Nanobody variants against the MnmE G domain

The target is the TrmE-type G domain of the tRNA modification GTPase MnmE from Ruthia magnifica subsp. Calyptogena magnifica.

Target sequence: GLNVVIAGKPNAGKSSLLNALTQESSAIVTDIAGTTRDVLKETICVNGMPLNIIDTAGLHDSDDKIEKEGIKRAHFEIERADVVLMVFDAQDDKPDFSILPKNIDDQPLLLIKNKVDLISGAVKKEMINNIVQLSISAKHSKGMELLRKELSDIAG

Starting nanobody, numbered sequentially along the chain: QVQLQESGGGLVQPGGSLRLSCAASGFTDSVIYMSWVRQAPGEGREWVSSIYVRSGTTYYADSVKGRFTIARDNVKNTLYLLMDSLKSDDTAVYYCARTSFENNRLEQSWGQGTQVTVSS

The two are predicted to dock like this:
Amino acid sequence: GLNVVIAGKPNAGKSSLLNALTQESSAIVTDIAGTTRDVLKETICVNGMPLNIIDTAGLHDSDDKIEKEGIKRAHFEIERADVVLMVFDAQDDKPDFSILPKNIDDQPLLLIKNKVDLISGAVKKEMINNIVQLSISAKHSKGMELLRKELSDIAG
Amino acid sequence: QVQLQESGGGLVQPGGSLRLSCAASGFTDSVIYMSWVRQAPGEGREWVSSIYVRSGTTYYADSVKGRFTIARDNVKNTLYLLMDSLKSDDTAVYYCARTSFENNRLEQSWGQGTQVTVSS
């Protein structure tokens, strides 16, 4: 299966996104040993395709030594990912790319504008600066069909 | 450094076909996706189509869906846009673009463009 990494700041709603994805398919939750809550891994099935969903819990800039180790581990997973979902809060209007590694190889990068219900925004797919952006509300399971289709198309 | 050069534009009658090519020199594996973008006289740039380099997944603007096909030849390092059933409002300069993620930013490189004119 493909490795799909969910990246984003703690308030972006990554756990709601993960929960919405797992409720719609069979899942096996696996914690990566020694990472505590920094990285979670689940295997789900989307249109018959097994996907490994890796949640990089709460990436942000930090001077805390323990959080820096978690950030390093999360960046390792992003660098090895087959697809990166960059999740951000619709109220912030722009994703904060500083939480990602400085460089990403050639893996697909999708922008996930979450919590659009809080700005009375529509569920939609659009091209922003020549990159795919999905506007969703994971907490209310709105727009999940768009995300499932994109993941299925990328997985092949 | 990556350089992009488009070719294959020209004058064609409505309903006709063209194939645009974009040759990439110095092309690297750090490219996330490549795109075609067009600009009609006196208008802003309009996204036409994109392809993810690794997965090959393709995307099209609604205005060209079903008529245009984006493809990439990894061996020749060349991006193509096959344009069928051309209409007068497809008249534009067509640009090839590459997008990478470097230094925590989306970076874009553009070619010089090739003119497509659809006129009887």

Every structure and binding effect described here is computed, not measured.

1. Does making N104Q and Q108E damage the nanobody's interface with the target? No, binding is predicted to hold, and the starting design remains the incumbent, the best so far. In CDR3, the longer Q104 keeps the backbone pairing with target K102 and the hydrogen bond to target L100, while trading bonds to the target backbone at F97 and P101 for one at S98. Binder E108 bonds to target N130 instead of N129. These look like even exchanges.

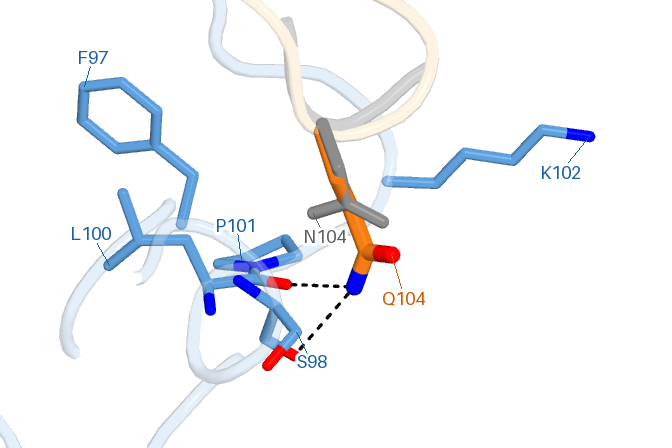
N104Q beside target F97, S98, L100, P101 and K102, with the old side chain gray, the new one orange and the target's residues blue. Dashes in these pictures mark polar contacts in a single prediction; the text counts only contacts that most of the models share.

2. Is the combination of D29N, R54K and Q108S deleterious to binding? Yes, it is predicted to be, so the incumbent stays. In CDR2, R54 forms salt bridges with target D82 and D106 and rests against Q107, whereas lysine holds only D106. Binder S108 still bonds to target N129, and position 29 in CDR1 stays peripheral. Binder Y33 also shifts its contacts away from target N129 and N130. Losing arginine's broad charged tip may matter, but the changes cannot be separated.

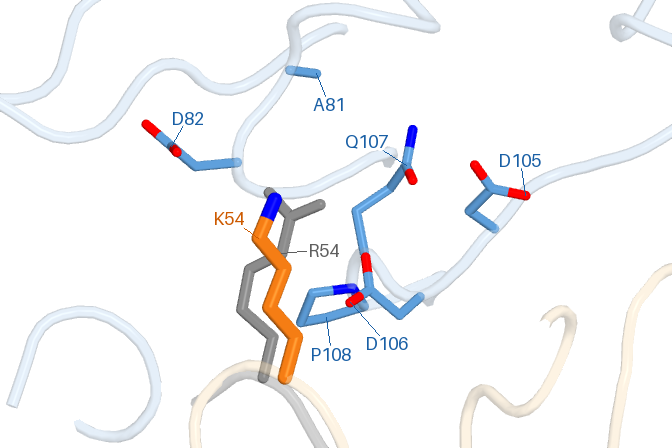
R54K with target D82, D105, D106, Q107 and P108.

3. Would you expect V31A and E102R to loosen the binder's hold? No, the modelled hold tightens, and this variant becomes the incumbent. In CDR3, E102 only grazes target K102 and N103, while arginine lies against that N103 and hydrogen-bonds to it. In CDR1, position 31 stays marginal, though neighboring I32 gains contact with target P108. The new arginine contact is a plausible reason for the gain, and the smaller alanine may also help CDR1 settle.

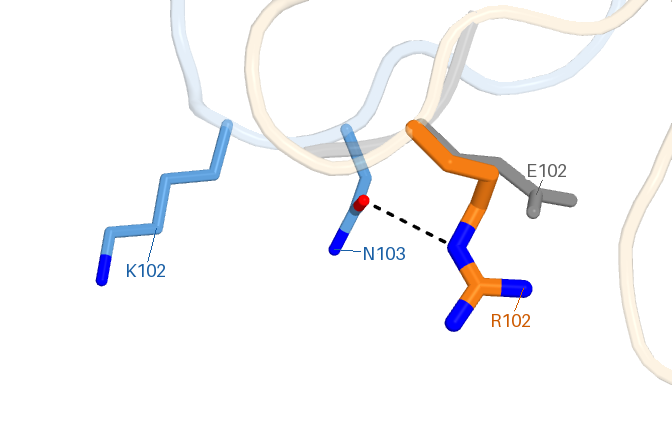
E102R with target K102 and N103.

4. Is the variant with T57M and F101Y worth synthesizing for tighter binding? No, it is predicted to bind far worse, and both changes are dropped. In CDR2, methionine loses the hydrogen bond from T57 to the backbone of target D153, along with contact with I154. In CDR3, Y101 keeps phenylalanine's contacts and adds bonds to the backbone of target F97 and P101, but binder N104 loses its hold on F97. Either the missing threonine or a hydroxyl crowding a largely nonpolar site could be responsible.

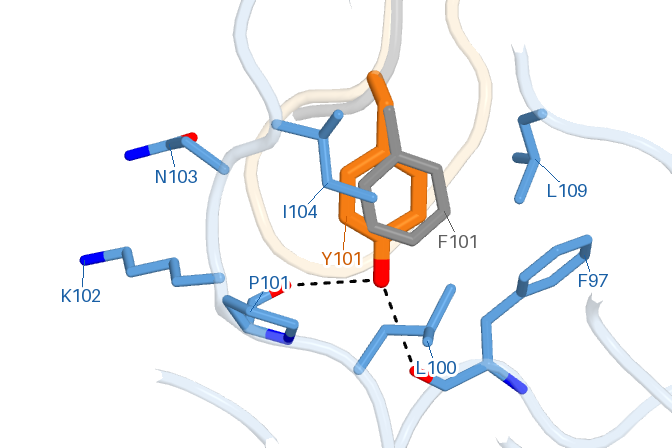
F101Y among target F97, L100, P101, K102, N103 and I104.

5. How do S30N, I32K and T57R change affinity? They lower predicted affinity sharply, and the incumbent stands. The variant has no reliable modelled placement, so only the old contacts offer clues. Binder S30 bonds to target D105, binder I32 sits against target P108 and L109, and binder T57 meets target D153 and I154. Lysine may be a poor match for the nonpolar patch under position 32, and arginine may be too bulky at 57.

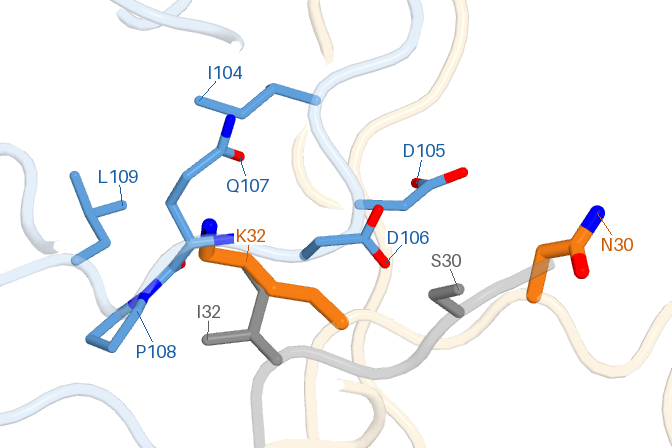
I32K and S30N with target I104, D105, D106, P108 and L109.

6. Do Y33V and F101T harm the interface? No, they are predicted to benefit binding, and both carry forward. In CDR1, valine gives up tyrosine's hydrogen bonds but still touches target N130 and I131, while binder S35, W47 and S50 all gain contact with N130. Binder T101 keeps a bond to the backbone of target I104 but loses the ring's packing. A smaller residue at 33 may let the target loop nestle closer and outweigh that loss, though neither change is tested alone.

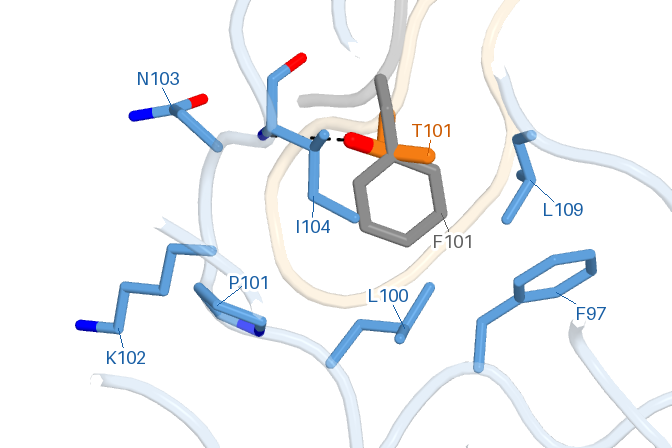
F101T among target F97, L100, K102, N103 and I104.

7. Are D29Y and L106W detrimental to binding? No, the pair is computed to be neutral, and the incumbent stays. In CDR3, tryptophan keeps leucine's contacts with target F97, N129 and I131 and also reaches L111. Binder Y29 only brushes target D105. Elsewhere, binder I32 gains contacts with target D105 and I131, while binder R54 loses its salt bridge to target D106. The gains and losses may simply cancel.

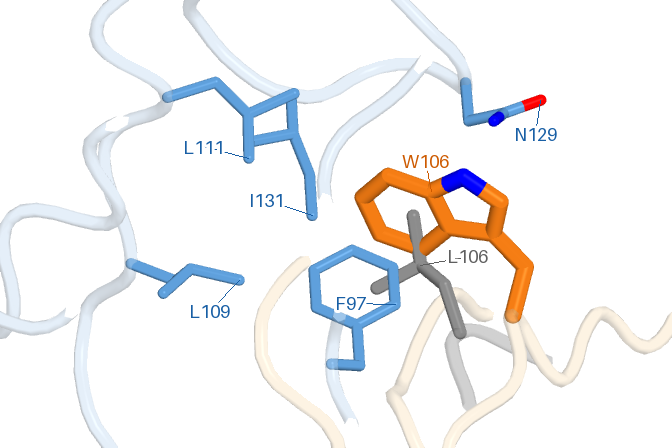
L106W with target F97, L109, L111, N129 and I131.

8. Should V33T and R54G weaken the binder's grip? No, the predicted grip is about the same, and neither is kept. Glycine gives up the salt bridge to target D106 and the packing along Q107 and P108. Threonine replaces valine's packing with a hydrogen bond to the backbone of target N130, and binder I32, T99 and T101 pick up contacts. Either these compensate, or R54 contributes less than its contacts suggest.

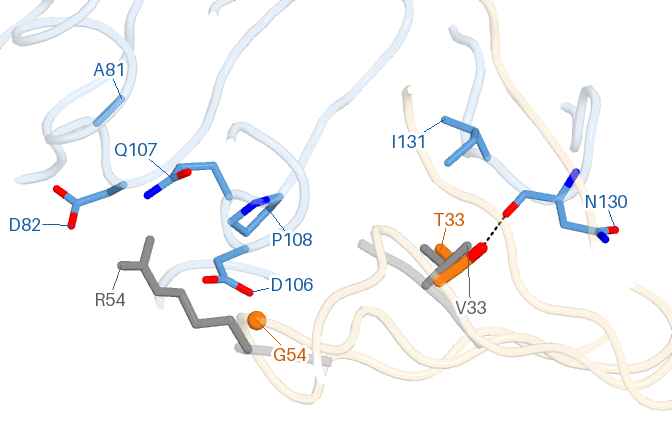
R54G and V33T with target A81, D106, Q107, P108, N130 and I131.

9. If the goal is tighter binding, is a variant with D29S, T101F and N104Q worth making? Yes, it is predicted to bind better and becomes the incumbent. The restored F101 ring nestles among target F97, L100, N103, I104 and L109, a mostly hydrophobic site that threonine leaves unfilled. Where binder N104 only leans on target S98, glutamine bonds to the backbone of S98 and L100 and pairs its own backbone with target K102. Binder S29 makes no lasting contact, so the CDR3 changes are the likelier cause.

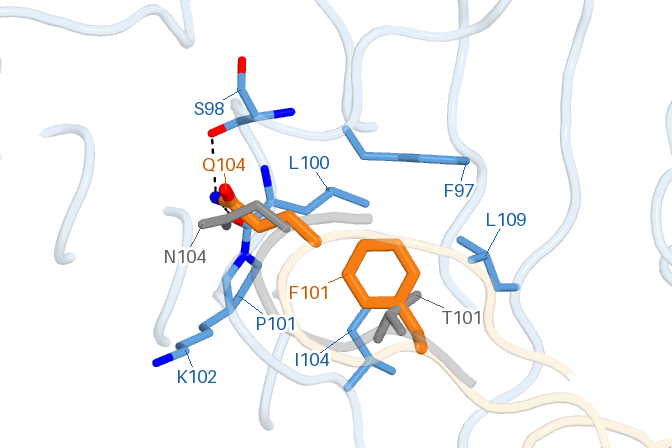
T101F and N104Q with target F97, S98, L100, K102, I104 and L109.

10. What do S29N and S30N do to affinity? They leave predicted affinity about level, so the incumbent remains. Position 29 still has no steady partner, while N30 turns serine's glancing contact with target D105 into packing and a hydrogen bond. A bond at the rim may earn little because water can serve the same groups. This tolerance also points to I32K or T57R as the likelier trouble in variant 5.

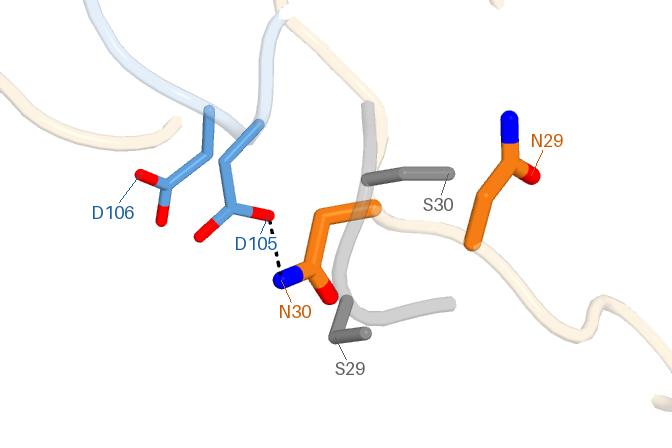
S30N and S29N near target D105 and D106.

11. Can you tell whether V33T, F101V and Q108E damage the interface? Binding is expected to hold, and the incumbent is unchanged. Binder V101 retains contact with target F97 and the backbone pairing with I104, but no longer reaches L100, N103 or L109. Binder T33 swaps packing against target I131 for a bond to N130, and binder E108 still bonds to target N129. New contacts from binder A31 and I32 to target D105, I104 and I131 may make up for the missing ring.

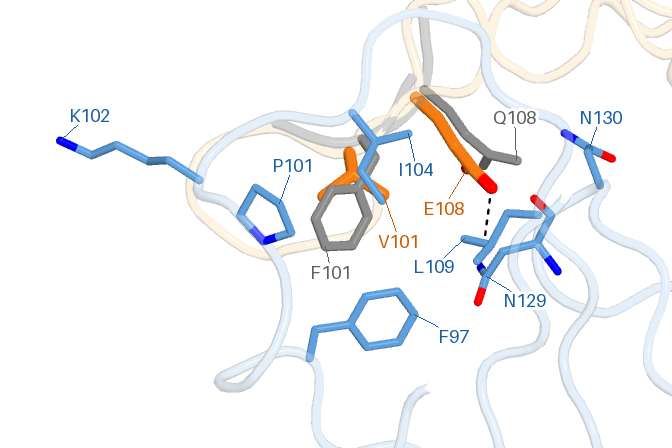
F101V and Q108E with target F97, I104, L109, N129 and N130.

12. Is pairing S30R with A31K bad for binding? No, the predicted effect is neutral, and neither change is adopted. The original residues sit at the edge of the target's acidic D105 and D106, yet neither new positive charge forms a salt bridge. Binder R30 lies against target N103 instead, and binder K31 only skims the acidic pair. Nearby opposite charge seems to offer little when flexible side chains do not engage it.

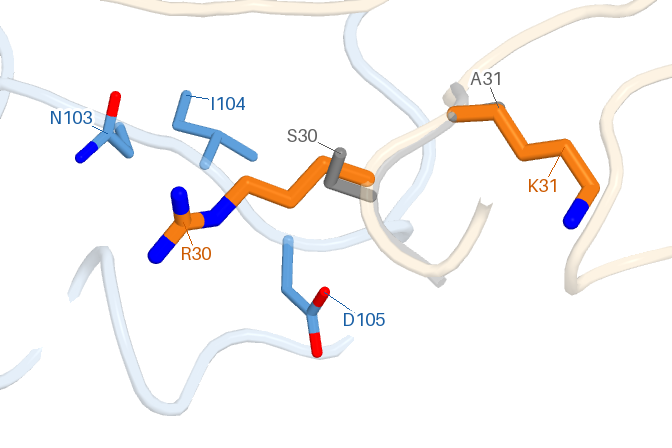
S30R and A31K near target N103, I104 and D105.

13. Would S35Q and Q104I loosen the hold on the target? Yes, the predicted hold is far looser, and the incumbent stays. The binder adopts a different pose. Its I104 meets target F97, L109 and I131, and the hydrogen bonds to the backbone of S98, L100 and K102 are gone. In CDR1, Q35 bonds to target N130, where serine had packed. Isoleucine's side chain cannot hydrogen-bond, which may unseat CDR3, although extra bulk at 35 could also move the binder.

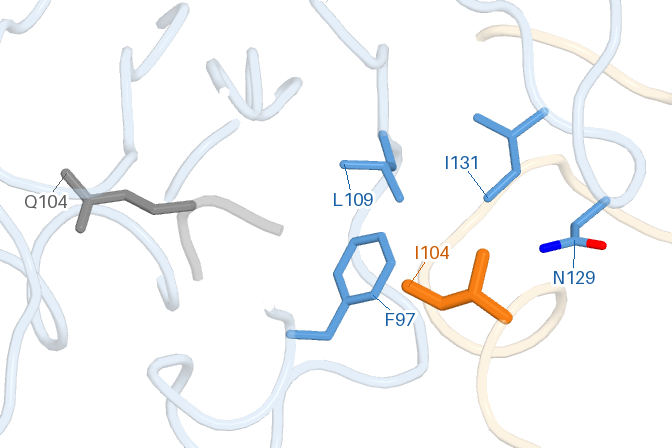
Q104I with target F97, L109, N129 and I131, the old binder overlaid on the variant's pose.

14. Does the variant with F101I and Q108E merit synthesis as a tighter binder? No, it is predicted to bind slightly worse and is set aside. Like valine, I101 keeps target F97 and I104 but misses L100, N103 and L109. Binder E108 stays on target N129, while binder V33 loses target I131 and binder Y52 trades packing against target L110 for L109. Q108E also appears in neutral variants, so isoleucine is the likelier cost, though the contacts do not clearly explain the small gap from variant 11.

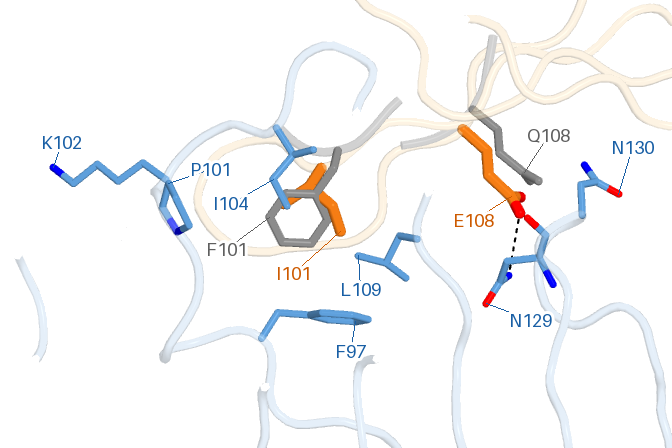
F101I and Q108E with target F97, I104, L109, N129 and N130.

15. How does affinity respond to I32E, Y52L and Q104Y? It is predicted to fall steeply, and the incumbent stands. No dependable bound structure emerges, so any explanation rests on the old contacts. Glutamate at 32 would put a charge against target L109. In CDR2, leucine lacks the ring and hydroxyl with which Y52 covers target P108, L110 and V132 and bonds to the target backbone. Tyrosine may be too large for the site Q104 occupies beside target S98 and L100. Any of these could contribute.

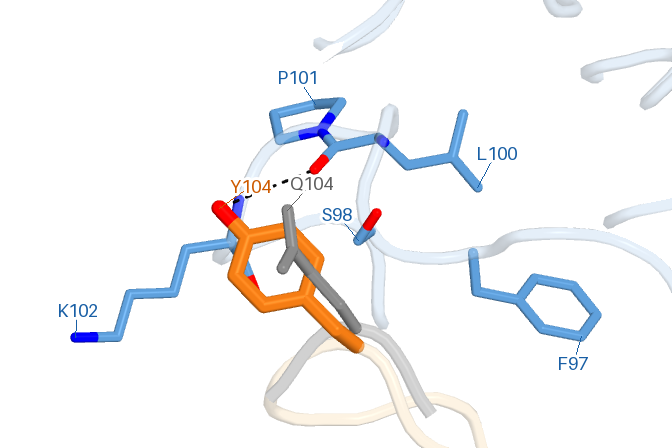
Q104Y with target F97, S98, L100, P101 and K102.

The best design overall is variant 9, which is predicted to bind far better than the start and has a confidently modelled interface. It carries D29S, V31A, Y33V, E102R and N104Q, with position 101 back at its original phenylalanine.

Final sequence: QVQLQESGGGLVQPGGSLRLSCAASGFTSSAIVMSWVRQAPGEGREWVSSIYVRSGTTYYADSVKGRFTIARDNVKNTLYLLMDSLKSDDTAVYYCARTSFRNQRLEQSWGQGTQVTVSS

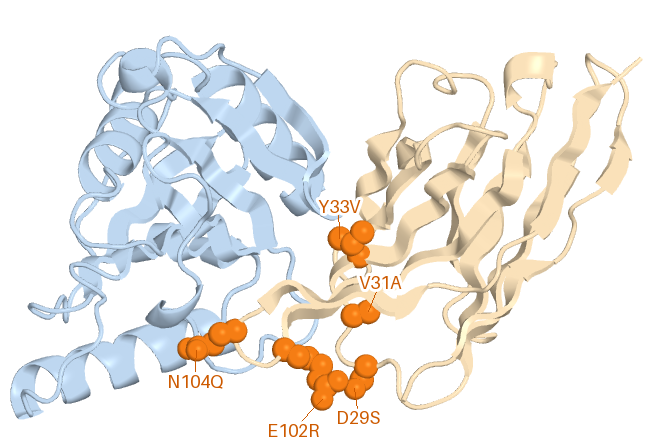
The whole final complex, with the target pale blue, the binder pale orange and the side chains that differ from the start as orange spheres.

So what does this target want from a binder? The predictions favor a CDR3 that pairs backbone to backbone with the target loop at K102 and I104. Binder position 104 does best with an amide that can bond to the target backbone, glutamine in the best design. At 101, phenylalanine fills the hydrophobic site around target F97, L100 and L109, though smaller residues can serve alongside other changes. Leucine or tryptophan at binder 106 covers target F97 and I131.

Outside CDR3, the predictions favor a small valine or threonine at 33, facing target N130 and I131. The best design also keeps nonpolar I32 against target L109, compact S35 beside target N130, and aromatic W47, Y52 and Y59 across target M127, L110, V132 and E150. Its R54 pairs with target D106 but appears replaceable in some settings, and binder positions 29 to 31 accept varied side chains.

The changes to avoid are those found in the largest predicted losses: charge at 32, a longer side chain at 35 or 57, leucine at 52, tyrosine at 101, and isoleucine or tyrosine at 104. Each comes bundled with other changes, so each is a suspect rather than a proven cause.